# Substitutions in a minibinder against an ArsR family regulator

The target is an ArsR family transcriptional regulator from Thermoprotei.

Target sequence: MSQQQKQTKELRIVTRPVITIDSIRNDEFKIRLLYIIKHLESISEKALINLVYLLQTEAKVKFKYSFTTIGGVPFSKQLKDDIDILLYLGLVETDAVTRRLKLTSSGLEFLEKNPLNPEELNTLISSIDGLKSKVSAIEAEIDLTTKRVRGMRR

Starting binder, 78 residues: GNYYELTEEMKKMSDKELYEYFKPFLKKENEVHIFNDEELAIRFGKIILDNEPNVIEVEIEPDILSPIYYAIITWKKQ

Predicted complex (target, then binder):
């Protein structure tokens, strides 16, 4: 077997980025995530990932995320990173009781100062609303799975 | 599984021994492995590339919030 086949391009090491609030100001994809969370008021991370997948694949909302399937579930490292960046910057928080994502006061203020184009926002909201029953079903399934795991830990 | 913590035993393993340790956990399809140690994740990537001819790429990426590292393996399509 050849050890030279694709050796130099096959190992990619990504370094930790420098993250600032100013870098988000012109990032339409992270701003769309903030609006999704704002509109739904409260959403689990898993449900958000599934919703973004459906928005991108079914509703044709423009995002940058490459999705793959791991264990039958949509996964995008890019999306995970963007959610984590919003948490790190304090624009989004996880509710300690529900474990769902919601905007902070800083996140709401950020959107007031950095709004999406009204036509883009209306399209995004309509697309989210078109998927609300699927989101609700995903959240219900997550809640049932969580209860079963806890009940089985006797 | 898919999550590995660096152990004192792993520090003593040769590359061959470490490959044999990881080999049973490979799914032979696009997959993610998670590490609590950057050097172990990088060593994993090198070992997998050296020993698995059907692996196209291993990408080592840090998690944004915690000191864990992803090794994302891309396999040749069947």

All structures and binding outcomes here are computed predictions, and none has been checked by experiment.

## Helix 3, strand 2 and the loop at position 30

The first candidate, p.Lys46Arg in the binder's third helix, leaves the prediction about where it was and is not kept. Lysine and arginine both rest against the target's Leu11, so either long, positive side chain appears to serve.

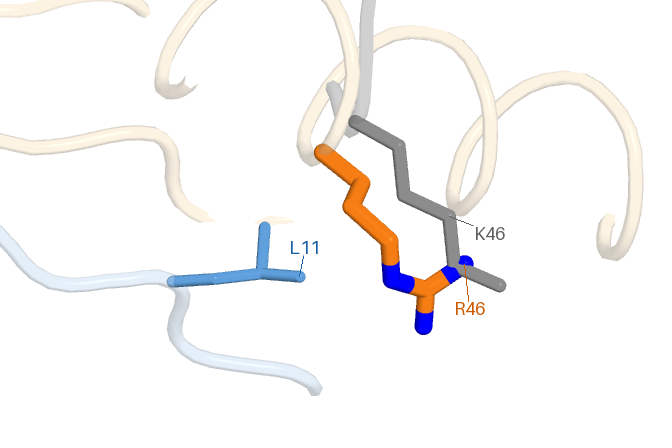
The p.Lys46Arg site, with the old side chain in gray, the new one in orange and target Leu11 in blue. Only one of the repeated predictions is pictured each time, with dashes for its possible hydrogen bonds; the text follows the consensus of the predictions, so the two can differ.

With p.Leu49Phe, a turn further along that helix, the modelled interaction gets stronger, and this becomes the best design so far. Leucine lies against target Glu10 and Leu11. Phenylalanine keeps both and adds packing and a backbone hydrogen bond with target Lys9. Binder Lys46 and Glu57 lose their packing contacts, but the ring's wider coverage probably outweighs that.

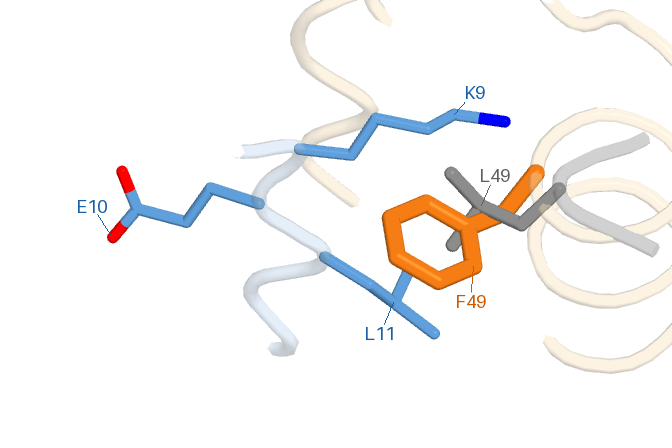
The p.Leu49Phe substitution beside target Lys9, Glu10 and Leu11.

The loop substitution p.Asn30Asp comes out level in the prediction and is set aside. Amide and carboxylate each hydrogen-bond to target Thr68, and the added charge brings no evident benefit.

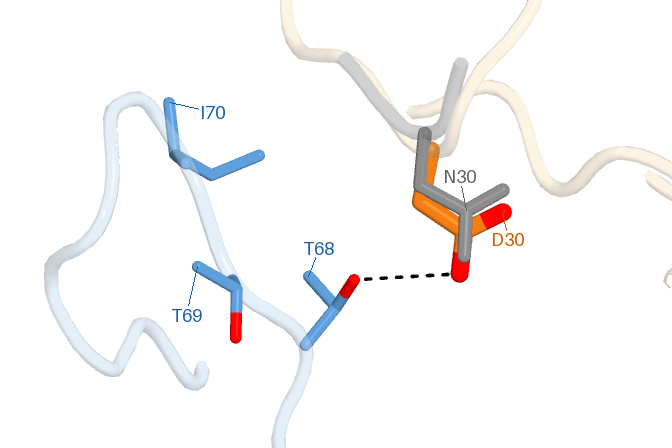
The p.Asn30Asp site with target Thr68, Thr69 and Ile70.

In strand 2, p.Glu57Lys comes out far ahead in the prediction and is carried forward. Glutamate forms a salt bridge with target Arg12 but also sits close to the negative target Glu10. Lysine gives up the bridge and packs against Glu10. Meanwhile, binder Glu61 gains a salt bridge to Arg12, and binder Glu59 stops packing against target Arg12 and Val14. The likely benefit is that a repulsion disappears while Arg12 still has acidic partners.

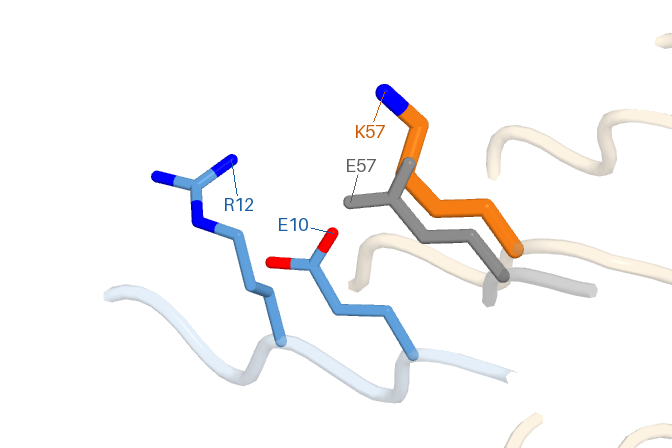
The p.Glu57Lys substitution with target Glu10 and Arg12.

## The loops and the ends of strand 2

The combination p.Asn30Asp/p.Ile68Gly/p.Trp75Tyr is superior by the score, and all three substitutions join the best design so far. Binder Asp30 keeps the hydrogen bond to target Thr68, and position 75 in strand 3 has no steady target contact before or after. In the loop, Gly68 just grazes target Arg16, where isoleucine had no lasting contact. Its binder neighbours Ser66 and Pro67 gain backbone hydrogen bonds to Arg16, and binder Glu59 packs against target Arg12 again.

Glycine's flexibility may let the loop settle around Arg16. That fits p.Asn30Asp being neutral earlier, but no candidate isolates the glycine, so the credit stays with the set.

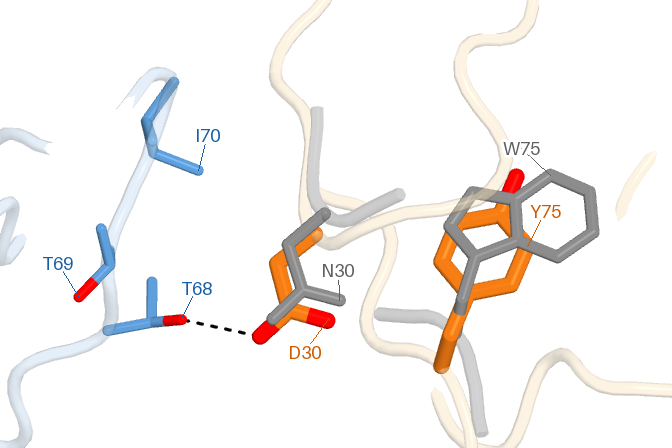
The p.Asn30Asp and p.Trp75Tyr substitutions, with target Thr68, Thr69 and Ile70.

Another loop substitution, p.Val55Gln, makes no real difference to the modelled interaction, so valine stays. Both side chains only brush target Lys9. Binder Glu52 loses its backbone hydrogen bond to that lysine at no apparent cost.

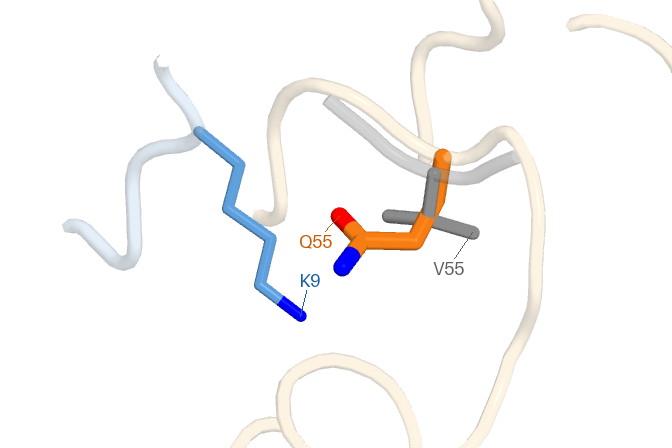
The p.Val55Gln site next to target Lys9.

For p.Pro62Tyr/p.Pro67Asp/p.Tyr69Ile, the modelled interaction gets much weaker, and the set is dropped. In strand 2, Tyr62 retains proline's packing with target Thr15 and Arg16 and its backbone hydrogen bond to target Lys77, but loses target Val14. In the loop, Asp67 trades a backbone hydrogen bond to Arg16 for a salt bridge, while Ile69 in strand 3 loses tyrosine's faint contact with that arginine. Binder Asp63 now lies near the like-charged target Asp81, and binder Ile64 comes off target Asp84. Removing two prolines may loosen this segment, though no single substitution can be blamed.

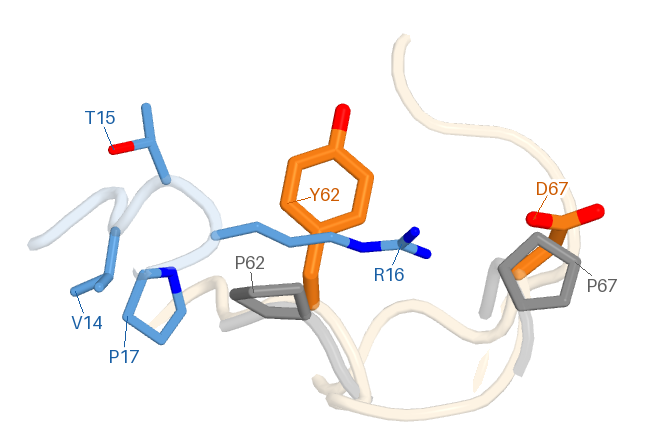
The p.Pro62Tyr and p.Pro67Asp substitutions with target Val14, Thr15, Arg16 and Pro17.

Shortening an acid in strand 1, p.Glu31Asp, is expected to leave affinity about unchanged and is not adopted. Either residue scarcely reaches target Ile70, and the packing that binder Asp30 gains against target Thr68 brings no clear advantage.

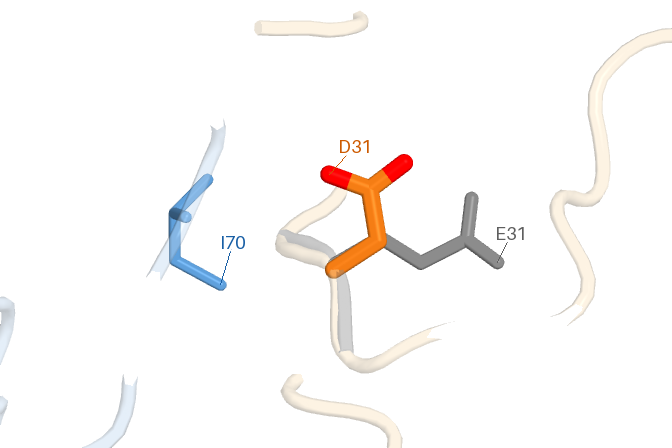
The p.Glu31Asp site near target Ile70.

At the start of strand 2, p.Ile56Asn ties with the best design so far in the prediction, and isoleucine is retained. This position hydrogen-bonds to target Glu10 from main chain to main chain, a pairing that survives the swap and probably explains the tolerance.

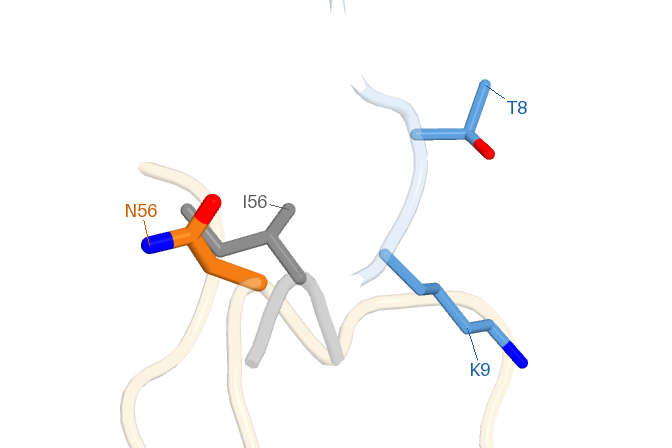
The p.Ile56Asn substitution with target Thr8 and Lys9.

## The acidic residues of strands 1 and 2

The candidate p.Glu31Met/p.Glu59Val/p.Glu61Gln falls far behind in the prediction and is discarded. It cannot be placed reliably on the target, so only the old contacts can guide us. Binder Glu31 hardly meets target Ile70, whereas binder Glu59 forms a salt bridge with target Arg12, and binder Glu61 with both target Arg12 and Lys77. Losing these charge pairs is a plausible cause, but the change at position 31 could also contribute.

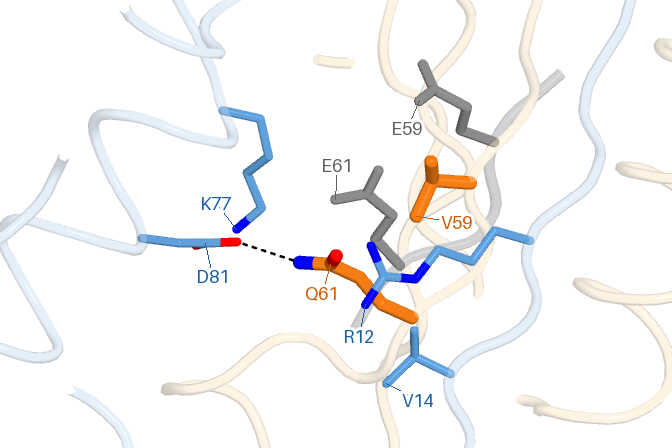
The p.Glu59Val and p.Glu61Gln substitutions with target Arg12, Val14, Lys77 and Asp81.

By the score, p.Glu61Asp is about equal to the best design so far, which keeps its glutamate. The shorter acid loses the bridge to target Arg12, but still pairs with target Lys77, packs against target Val14 and lies near target Asp81. Binder Glu59 gains contact with Val14, and binder Pro62 loses target Thr15. The bridge from position 61 to Arg12 thus seems dispensable, perhaps because Glu59 already supplies one.

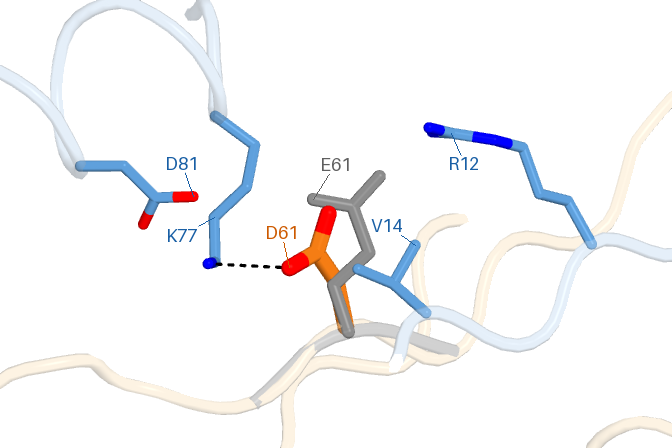
The p.Glu61Asp site among target Arg12, Val14, Lys77 and Asp81.

The substitution p.Glu31Trp is expected to reduce affinity sharply and is rejected. The model finds no dependable binding arrangement, and glutamate's marginal contact with target Ile70 does not explain so large an effect. Since aspartate is tolerated here, the trouble could be the indole's bulk, the lost negative charge or both.

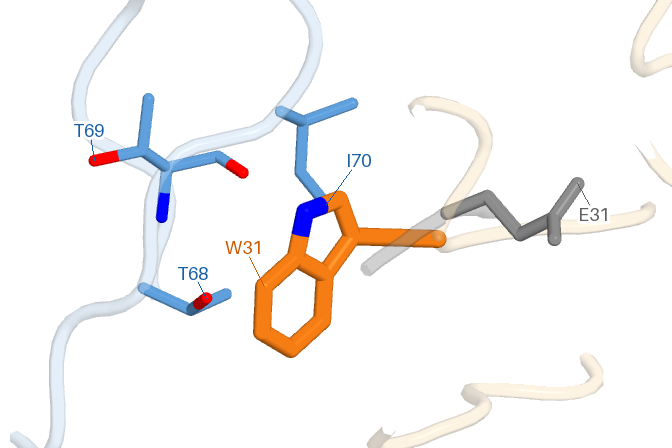
The p.Glu31Trp variant laid onto the earlier design's pose, with target Thr68, Thr69 and Ile70.

## The paired strand and its surroundings

With p.Ile60Ala in strand 2, the design is far inferior by the score, so isoleucine stays. Binder Ile60 pairs its backbone with target Arg12 and Val14 and lays its side chain against target Ile13 between them. The alanine variant has no trustworthy docked position. Alanine could in principle make the same backbone bonds, which suggests that isoleucine's nonpolar bulk, and perhaps its preference for strands, holds the pairing together.

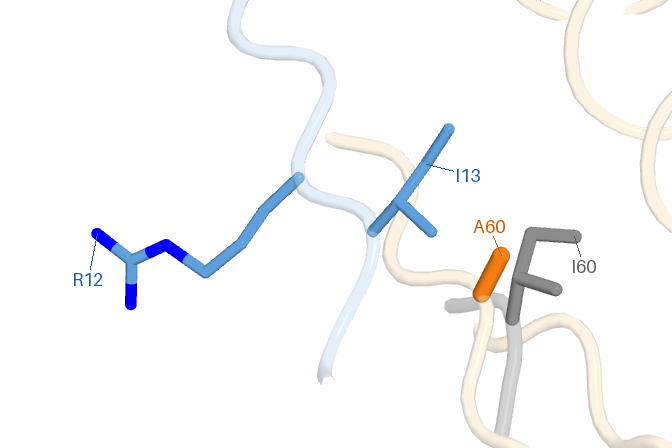
The p.Ile60Ala substitution beside target Arg12 and Ile13.

Changing helix 3 and strand 3 together, p.Gly45Met/p.Phe49Tyr/p.Tyr70Trp greatly weakens the modelled interaction and is not kept. Beforehand, binder Gly45 skims target Leu11, binder Phe49 covers target Lys9 through Leu11, and binder Tyr70 rests on target Phe75, Lys77 and Lys80. The new complex is too uncertain to read contacts from. All three residues grow, so crowding is a reasonable guess, but their effects cannot be separated.

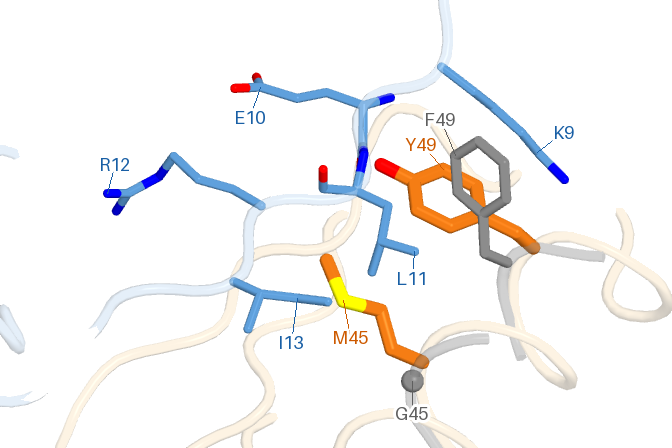
The variant carrying p.Gly45Met and p.Phe49Tyr laid onto the earlier design's pose, with target Lys9 through Ile13.

In the loop after strand 2, p.Asp63Ser comes out behind in the prediction and is dropped. Serine keeps the backbone hydrogen bond to target Arg16 and removes a negative charge near target Asp84, which might seem helpful. However, binder Tyr70 loses its packing against target Lys80. Aspartate may help organize this region, though the contacts give only a partial explanation.

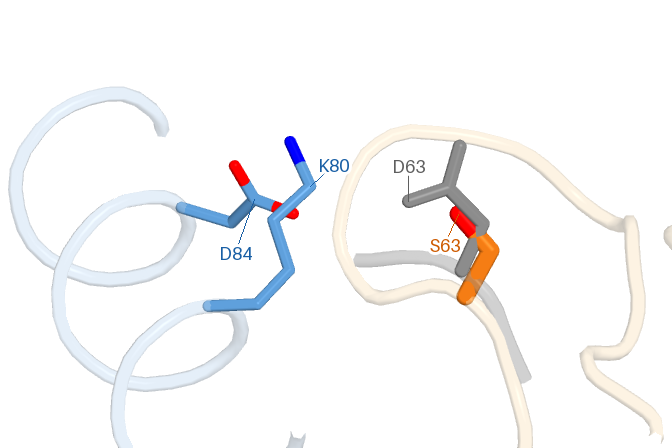
The p.Asp63Ser site with target Lys80 and Asp84.

Back in strand 2, p.Ile60Asp is expected to reduce affinity greatly and is not carried forward. No reliable complex emerges. Aspartate would put a charge where isoleucine meets the nonpolar target Ile13, and like alanine it is smaller and less suited to a strand. Both results point to a need for a substantial hydrophobic side chain here.

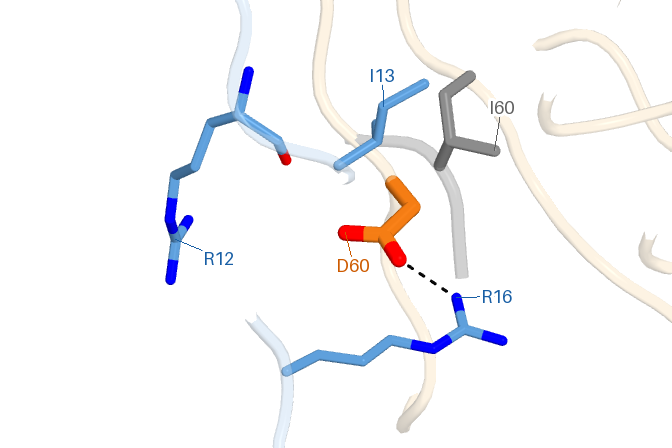
The p.Ile60Asp substitution with target Arg12, Ile13 and Arg16.

## The whole interface

The best design overall carries p.Asn30Asp/p.Leu49Phe/p.Glu57Lys/p.Ile68Gly/p.Trp75Tyr. It comes out far ahead of the starting binder in the prediction, and its interface is modelled with confidence.

Final sequence: GNYYELTEEMKKMSDKELYEYFKPFLKKEDEVHIFNDEELAIRFGKIIFDNEPNVIKVEIEPDILSPGYYAIITYKKQ

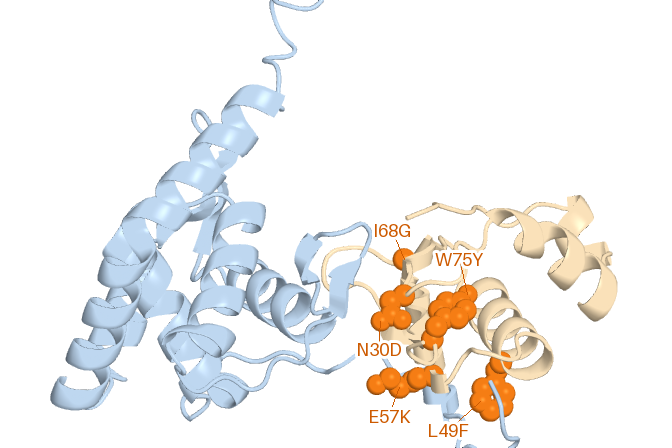
The final complex, with the target in pale blue, the binder in pale orange and the side chains that differ from the start as orange spheres.

The predictions favor a binder whose strand 2 pairs with the target's backbone from Glu10 to Val14, through binder positions 56, 58 and 60. Nonpolar side chains support that pairing: binder Ile60 and Ile42 against target Ile13, and binder Val58 and the aromatic Phe49 against target Leu11. The preferred charges follow those of the target, with lysine at binder position 57 beside target Glu10, and acids at 59 and 61 facing target Arg12 and Lys77. Either glutamate or aspartate serves at 61.

Beyond the strand, the favored design has a loop that makes backbone hydrogen bonds with target Arg16, keeping binder Pro62, Asp63 and Pro67 and including Gly68. Binder Ile64 and Leu65 cover the target helix between Asp81 and Tyr88, and binder Val32, Tyr70 and Ile72 gather around target Phe75, although none of these packing residues is tested alone.

The models tolerate the swaps tried at binder positions 30, 46, 55 and 56. They disfavor a small or acidic residue at 60, tryptophan at 31 and serine at 63. They also argue against the combined changes that strip the strand acids, replace the prolines around the Arg16-binding loop, or enlarge positions 45, 49 and 70 at once.